The starting design is an 80-residue helical minibinder aimed at a bacterial DUF7768 domain-containing protein.

Target sequence: MNLKNVIILTPYKGESKENIRYAKLALLDSLLRGEAPFARHLLYTQVLDYNIPKEREVGIEAGISWYQKADLCAVYTDNGFSSDMREGIQRAKENDVEIELRSIDDKLDFNKARNKIDGLV

Starting binder sequence: MRYNIEGKESIFETLKELLKKVSTSEEAKELLEKFEEAIEKFADFEEENGDEEDEEEADRLYEEINQSAVELLKFILDNQ

Structure prediction before any mutation:
């Protein structure tokens, strides 16, 4: 049985530490749900400098291409909506990808999650 | 299937605040009410029936919460 392929939408405005932390928590939340999450802001920024407009455009367009294959677009709402999130939501609509809004319990952390991960597999 | 009603209530408050910045129309009020009512309907169902015995109905009611939330979000984004 294949896991749901989930596009993770969280705010991104530069490489703010809070945005990175929240994106990691959203990715973790999706993994704990038993999904196959994809967080473009955590992945492509490993090799692209989003302060360079063309590199940011490449990363965004690569990430948006995944909407053609995604089962779900999970929008994490706790820290507001950036222009990148609005664009992603529009692309999910254009590709008929189901959208789900989510909020993360502020007590979620990776250390407590390890025991739950052991129970998933 | 994970049910997180507290999370949906948090989303409701977030979208309610965003909606205030965008529109006070009757359509806006109806969309917000629809989302709130979907949350209440799920909560009432769980109180009366327990979520473990009727997964299909629980899933349906929970999905209605998300559908109403997405409809409200689309309205907010279209009116910015």
């Amino acid at each position: 049985m294949n896991l749901k392929n989930v596009i993770i939408l969280t705010p991104y405005k530069g490489e703010s530490k809070e945005n990175i932390r929240y994106a990691k928590l959203a990715l973790l939340d999706s993994l704990l749900r038993g999904e196959a999450p994809f967080a473009r802001h955590l992945l492509y920024t490993q090799v692209l400098d989003y302060n360079i407009p063309k590199e940011r455009e490449v990363g965004i367009e690569a990430g948006i291409s995944w909407y053609q294959k995604a089962d779900l677009c999970a929008v994490y709402t706790d820290n507001g909506f950036s222009s990148d999130m609005r664009e992603g939501i529009q692309r999910a609509k254009e590709n008929d990808v189901e959208i789900e809004l989510r909020s993360i319990d502020d007590k979620l952390d990776f250390n407590k999650a390890r025991n739950k991960i052991d129970g998933l597999v | 299937m994970r049910y997180n009603i507290e999370g949906k209530e948090s989303i409701f408050e977030t979208l309610k605040e965003l909606l205030k910045k965008v529109s006070t129309s009757e359509e806006a009020k109806e969309l917000l009410e629809k989302f709130e009512e979907a949350i209440e309907k799920f909560a009432d169902f769980e109180e009366e029936n327990g979520d473990e015995e009727d997964e299909e109905e629980a899933d349906r009611l929970y999905e209605e919460i998300n559908q109403s939330a997405v409809e409200l979000l689309k309205f907010i984004l279209d009116n910015q």

The binder rests its first and third helices on a target surface made up of a strand (Ile99 to Arg102), a helix (Arg86, Ile89 and Lys93) and nearby loops, one of which holds Phe81. All structures and outcomes here are computed, and none has been checked by experiment. Each mutant is built from, and compared with, the parent sequence, meaning the best design up to that point.

## Mutant 1: Glu6→Lys

Glu6, in the binder's first helix, has no lasting contact with the target. Is binding stronger or weaker with Glu6→Lys?

Prediction: Stronger.

Lys6 makes no lasting contact either, though the binder's Ile11 now packs against the target's Thr77. Reversing the charge might alter long-range electrostatics or how the helix settles, but the contacts offer no clear explanation. Lys6 joins the parent sequence.

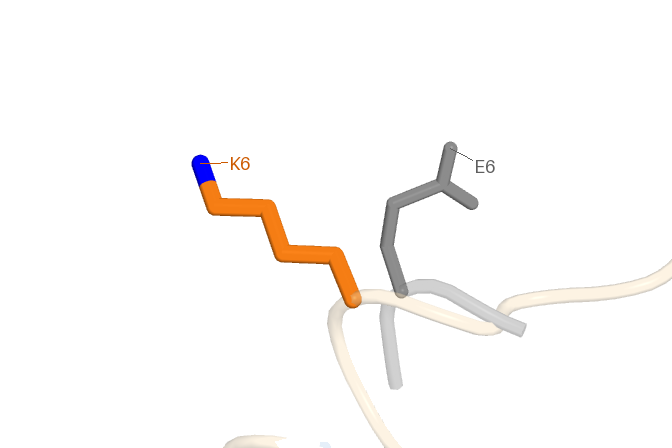
Glu6→Lys, with the old side chain in gray and the new one in orange; target residues, blue in these close-ups, are too distant to appear here. Here and below, any dashes link polar atoms that lie close in one sampled model; the text goes by what most predictions agree on, which may be fewer bonds.

## Mutant 2: Leu15→Val

The binder's Leu15, also in the first helix, lies against the target's Phe81. Does Leu15→Val sacrifice binding strength?

Prediction: Yes, a great deal of it.

The mutant has no reliable bound pose. Valine is hydrophobic too, but it is shorter and less comfortable in a helix, so it may fail to reach the aromatic ring. Leu15 stays.

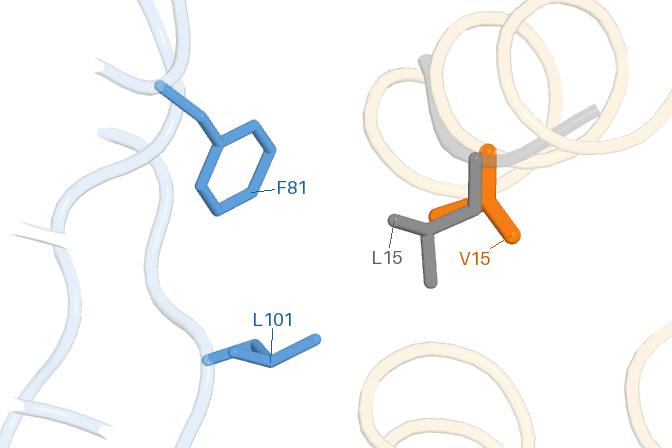
Leu15→Val laid onto the parent's pose, with the target's Phe81 and Leu101.

## Mutant 3: Gln80→Glu

Gln80, the binder's last residue, sits in a loop and hydrogen-bonds to the target's Arg86. Would the Gln80→Glu mutant bind more weakly than the parent sequence, or more strongly?

Prediction: Much more strongly, most likely.

Glu80 packs against Arg86 and forms a salt bridge with it. Glutamate has nearly the same shape as glutamine, so the gain probably comes from setting a negative charge beside the positive arginine. Glu80 is carried forward.

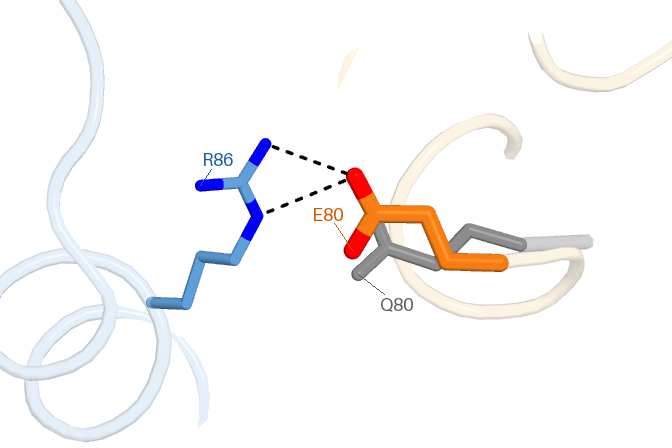
Gln80→Glu beside the target's Arg86.

## Mutant 4: Asn66→Gln

From the binder's third helix, Asn66 hydrogen-bonds to the backbone of the target's Ile99 and Leu101 and packs against Glu100. Is Asn66→Gln an upgrade?

Prediction: No, a steep downgrade.

Gln66 still touches Glu100, but the backbone hydrogen bonds are gone. A strand's backbone has little freedom to adjust, and one extra methylene probably carries the amide out of alignment with it. Asn66 stays.

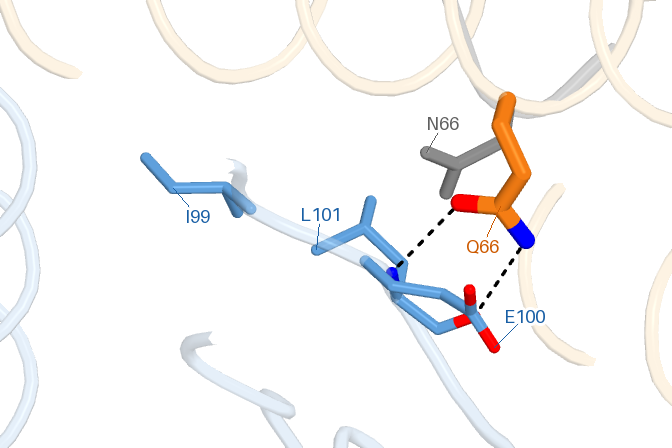
Asn66→Gln with the target's Ile99, Glu100 and Leu101.

## Mutant 5: Ser10→Arg

Ser10, in the binder's first helix, only grazes the target's Asp78 and Ser103. Does Ser10→Arg cost anything in binding?

Prediction: No, it gains binding.

Arg10 hydrogen-bonds to Ser103 and packs against it. The long side chain seems to span a gap that serine could not. Its charge may also suit a loop region containing the target's Asp78 and Asp105, although no salt bridge appears. Arg10 enters the parent sequence.

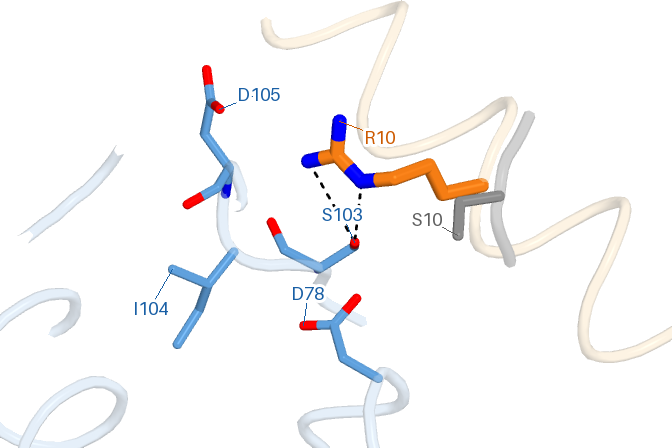
Ser10→Arg near the target's Asp78, Ser103, Ile104 and Asp105.

## Mutant 6: Lys8→Phe

The binder's Lys8, in the first helix, makes a hydrogen bond to the backbone of the target's Leu101. Which word fits binding after Lys8→Phe, stronger or weaker?

Prediction: Neither; it is about equal.

Phe8 loses that bond and merely brushes Leu101, while the binder's Ile11 picks up packing against the target's Thr77. Either the hydrogen bond contributes little or the new packing makes up for it. The parent sequence keeps Lys8.

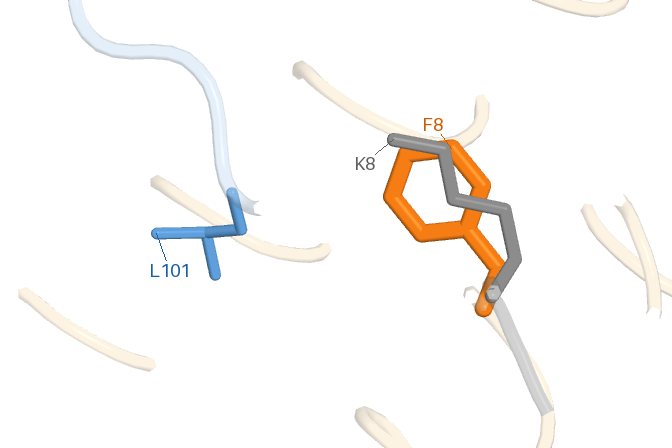
Lys8→Phe next to the target's Leu101.

## Mutant 7: Arg10→Tyr

The binder's Arg10 lies against the target's Ser103 and hydrogen-bonds to it. Does Arg10→Tyr give up binding strength?

Prediction: Yes, and the loss is large.

Tyr10 hardly reaches Ser103, and the hydrogen bond disappears. A stiff, neutral ring probably cannot follow arginine's path to the loop. The binder's Arg2 also ends up near the target's Arg33, a pairing of like charges that may add to the penalty. Arg10 stays.

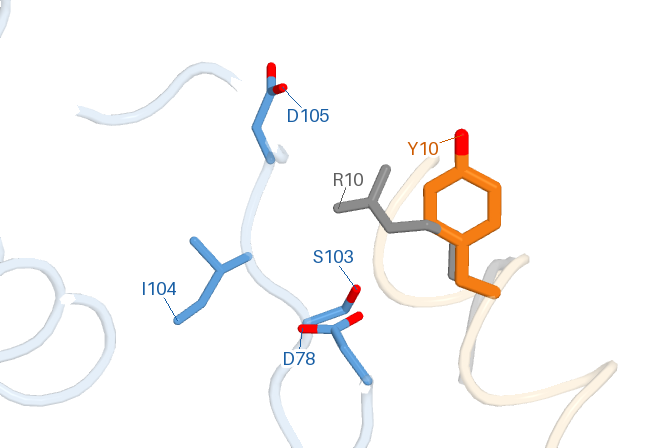
Arg10→Tyr with the target's Asp78, Ser103, Ile104 and Asp105.

## Mutant 8: Arg10→Pro

Arg10→Pro replaces the same first-helix residue, the partner of the target's Ser103. Would this mutant bind more weakly than the parent sequence, or more strongly?

Prediction: Far more weakly, in all likelihood.

No trustworthy pose emerges. Proline cannot offer arginine's reach, and it lacks the backbone NH that a helix uses for its own hydrogen bonds. It may therefore also distort the stretch that positions the binder's Ile11. Arg10 is retained.

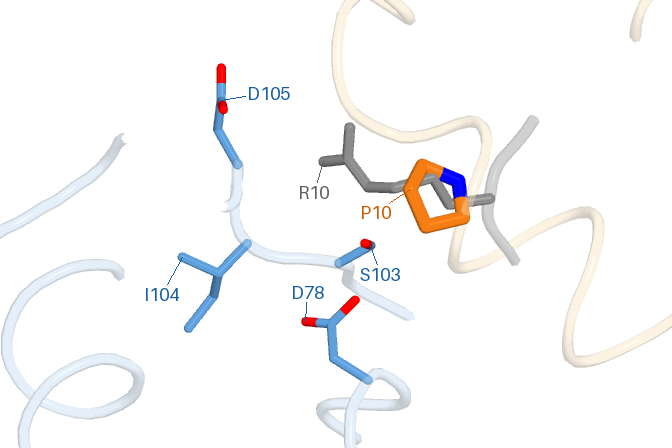
Arg10→Pro superimposed on the parent's pose, near the target's Asp78, Ser103, Ile104 and Asp105.

## Mutant 9: Val70→Leu

Val70, one turn from Asn66 along the binder's third helix, packs against the target's Ile99. Is Val70→Leu an upgrade?

Prediction: No, a downgrade.

Leu70 still meets Ile99, but Asn66 loses its hydrogen bonds to the target's strand and its packing against Glu100. The larger side chain probably props the helix away from the strand, at its neighbor's expense. Val70 stays.

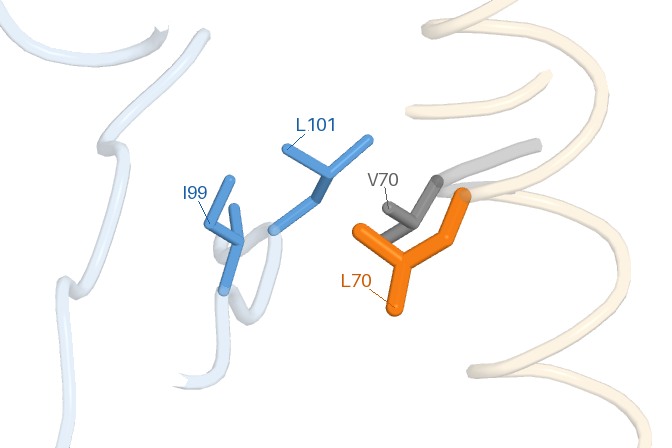
Val70→Leu with the target's Ile99 and Leu101.

## Mutant 10: Leu73→Tyr

Leu73, in the binder's third helix, touches both Phe81 and Leu101 of the target. Does Leu73→Tyr cost us any binding?

Prediction: Yes, much of the binding is lost.

The mutant settles into no dependable pose. This spot lies in the hydrophobic middle of the interface, where tyrosine's ring is likely too bulky and its hydroxyl may find no partner. Leu73 remains.

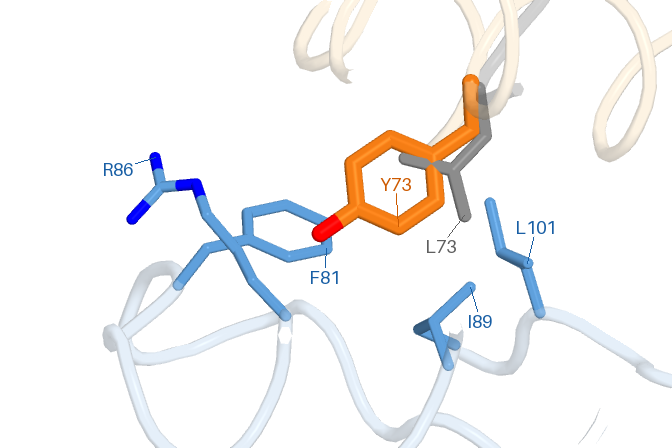
Leu73→Tyr among the target's Phe81, Arg86, Ile89 and Leu101.

## Mutant 11: Leu15→Asp

Back in the first helix, the binder's Leu15 rests on the target's Phe81. Is the Leu15→Asp mutant a stronger or a weaker binder?

Prediction: Much weaker.

Its placement on the target is uncertain. Aspartate puts a charge against a hydrophobic ring, and stripping water from that charge is expensive. Together with the valine result, this suggests that the position needs both leucine's length and its nonpolar character. Leu15 is kept.

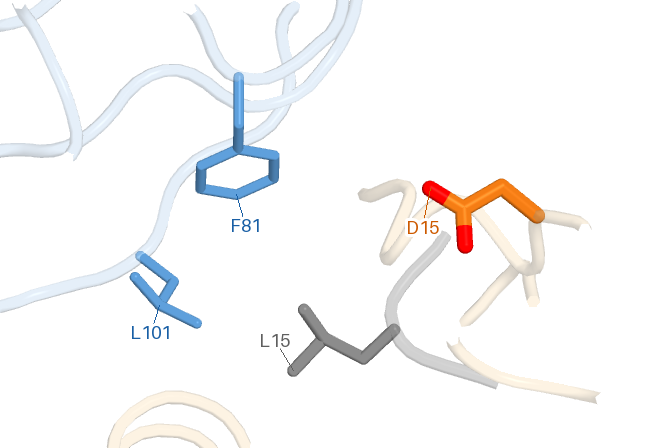
Leu15→Asp overlaid on the parent's pose, beside the target's Phe81 and Leu101.

## Mutant 12: Ile11→Phe

Ile11, in the binder's first helix, packs along the target's Leu101, Arg102 and Ser103. Does Ile11→Phe sacrifice binding strength?

Prediction: Yes, heavily.

Phe11 packs against the target's Thr77, Phe81 and Leu101, and the binder shifts. Its Leu73 gains contact with the target's Ile89, but Arg10 lets go of Ser103 and Glu80 stops packing against Arg86. The ring apparently makes room for itself by pulling useful contacts apart. Ile11 stays.

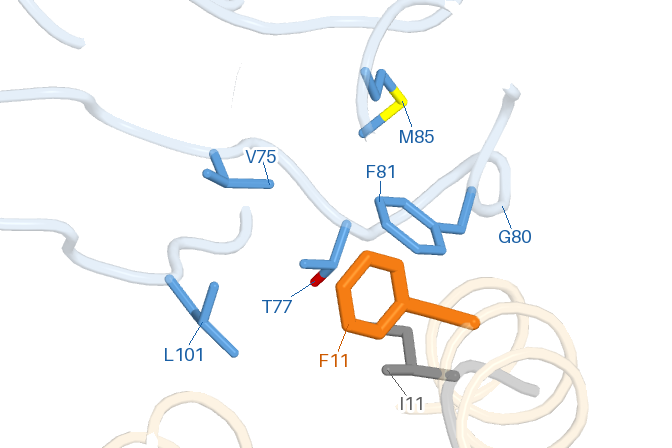
Ile11→Phe with the parent binder laid onto the mutant's pose, near the target's Thr77, Phe81, Met85 and Leu101.

## Mutant 13: Val70→Met

Val70→Met puts a long, flexible side chain where the binder's valine meets the target's Ile99. Would it bind more weakly than the parent sequence, or more strongly?

Prediction: Much more weakly, most likely.

Met70 touches Leu101 as well as Ile99, yet the binder's Asn66 again loses its backbone hydrogen bonds and its contact with Glu100. Leucine and methionine disrupt the same neighbor, which suggests that position 70 must stay compact for Asn66 to reach the strand. Val70 is retained.

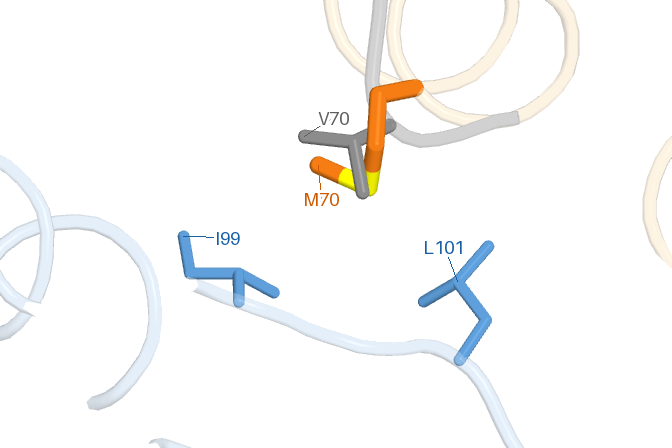
Val70→Met against the target's Ile99 and Leu101.

## Mutant 14: Lys74→Ala

Lys74, in the binder's third helix, lies alongside the target's Lys93. Is Lys74→Ala an upgrade?

Prediction: No, more of a sidegrade.

Ala74 scarcely touches Lys93, and the salt bridge from the binder's Asp78 to Lys93 is lost. These contacts may be worth little, or removing a positive charge beside Lys93 may offset their loss. The parent sequence keeps Lys74.

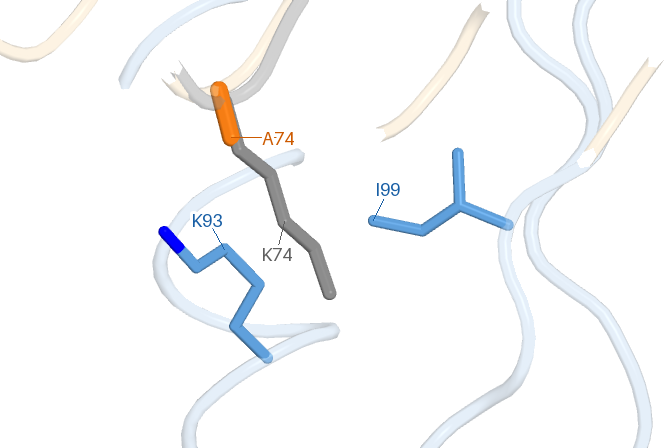
Lys74→Ala near the target's Lys93 and Ile99.

## Mutant 15: Glu80→Phe

At the binder's tip, Glu80 packs against the target's Arg86 and forms a salt bridge with it. Does Glu80→Phe cost anything in binding?

Prediction: Yes, it costs a lot.

Phe80 still packs against Arg86 but cannot form the salt bridge. Elsewhere, the binder's Arg10 stops packing against Ser103, and its Glu63 is no longer close to the target's like-charged Glu98. Since glutamate outperforms both glutamine and phenylalanine, charge is probably what matters here. Glu80 stays.

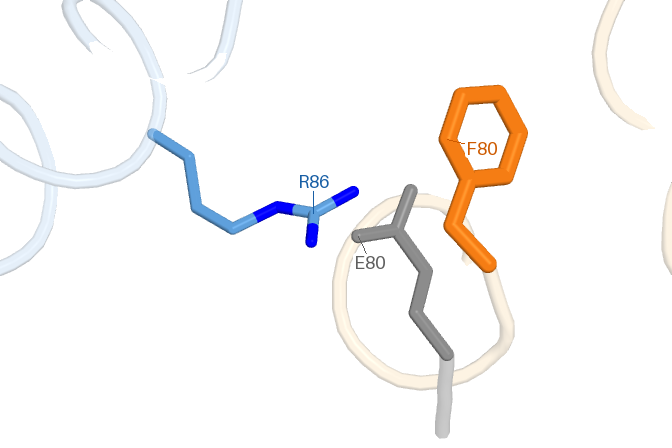
Glu80→Phe beside the target's Arg86.

## Mutant 16: Leu77→Ala

Leu77, near the end of the binder's third helix, packs against the target's Arg86 and Ile89. Stronger or weaker: which describes binding with Leu77→Ala?

Prediction: Weaker, by a wide margin.

Ala77 has no steady hold on the target. The binder's Leu73 now reaches Ile89, but that apparently cannot replace leucine's cover over Ile89 and the nonpolar stem of Arg86. Leu77 stays.

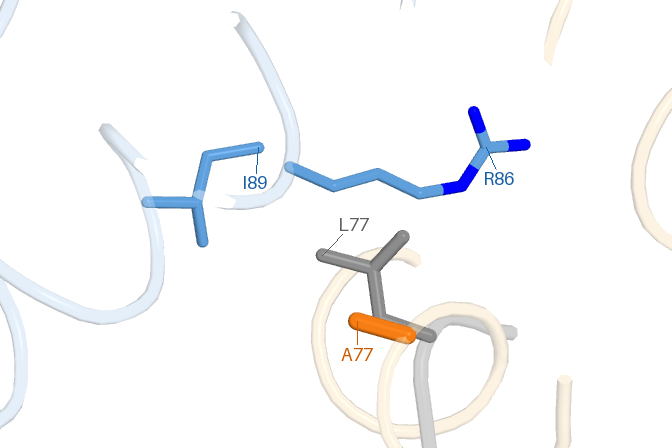
Leu77→Ala with the target's Arg86 and Ile89.

## What the target wants

The best design is mutant 5, which carries Glu6→Lys, Gln80→Glu and Ser10→Arg. It is predicted to bind much better than the starting design, with a confidently modelled interface.

Final binder sequence: MRYNIKGKERIFETLKELLKKVSTSEEAKELLEKFEEAIEKFADFEEENGDEEDEEEADRLYEEINQSAVELLKFILDNE

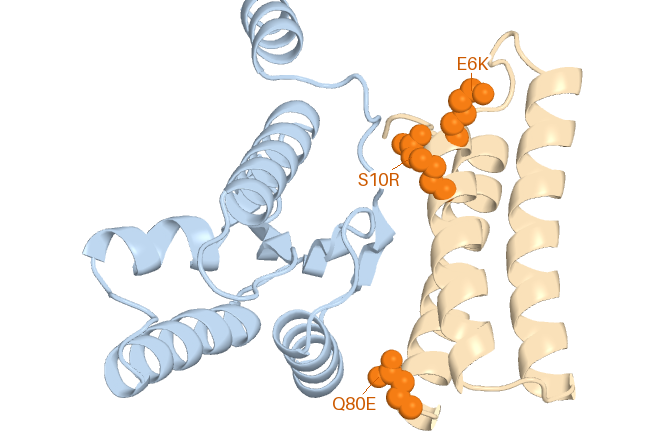
The final complex, with the target in pale blue, the binder in pale orange and the side chains that differ from the start as orange spheres.

The predictions favor a closely fitted aliphatic core: the binder's Ile11 along the target's Leu101 to Ser103, Leu15 on Phe81, Leu73 on Phe81 and Leu101, and Leu77 on Arg86 and Ile89. They also favor Asn66 hydrogen-bonded to the target's strand, with a compact Val70 beside it on Ile99.

Around that core, the preferred side chains are a negative glutamate at binder position 80 for the target's Arg86 and a long, hydrogen-bonding arginine at position 10 for Ser103. Lysine is favored over glutamate at position 6 for unclear reasons, while positions 8 and 74 each tolerate the substitution tried.

The predictions argue against aromatic rings at binder positions 10, 11, 73 and 80, proline at 10, longer side chains at 66 and 70, shorter ones at 15 and 77, and a charge pressed against the target's Phe81.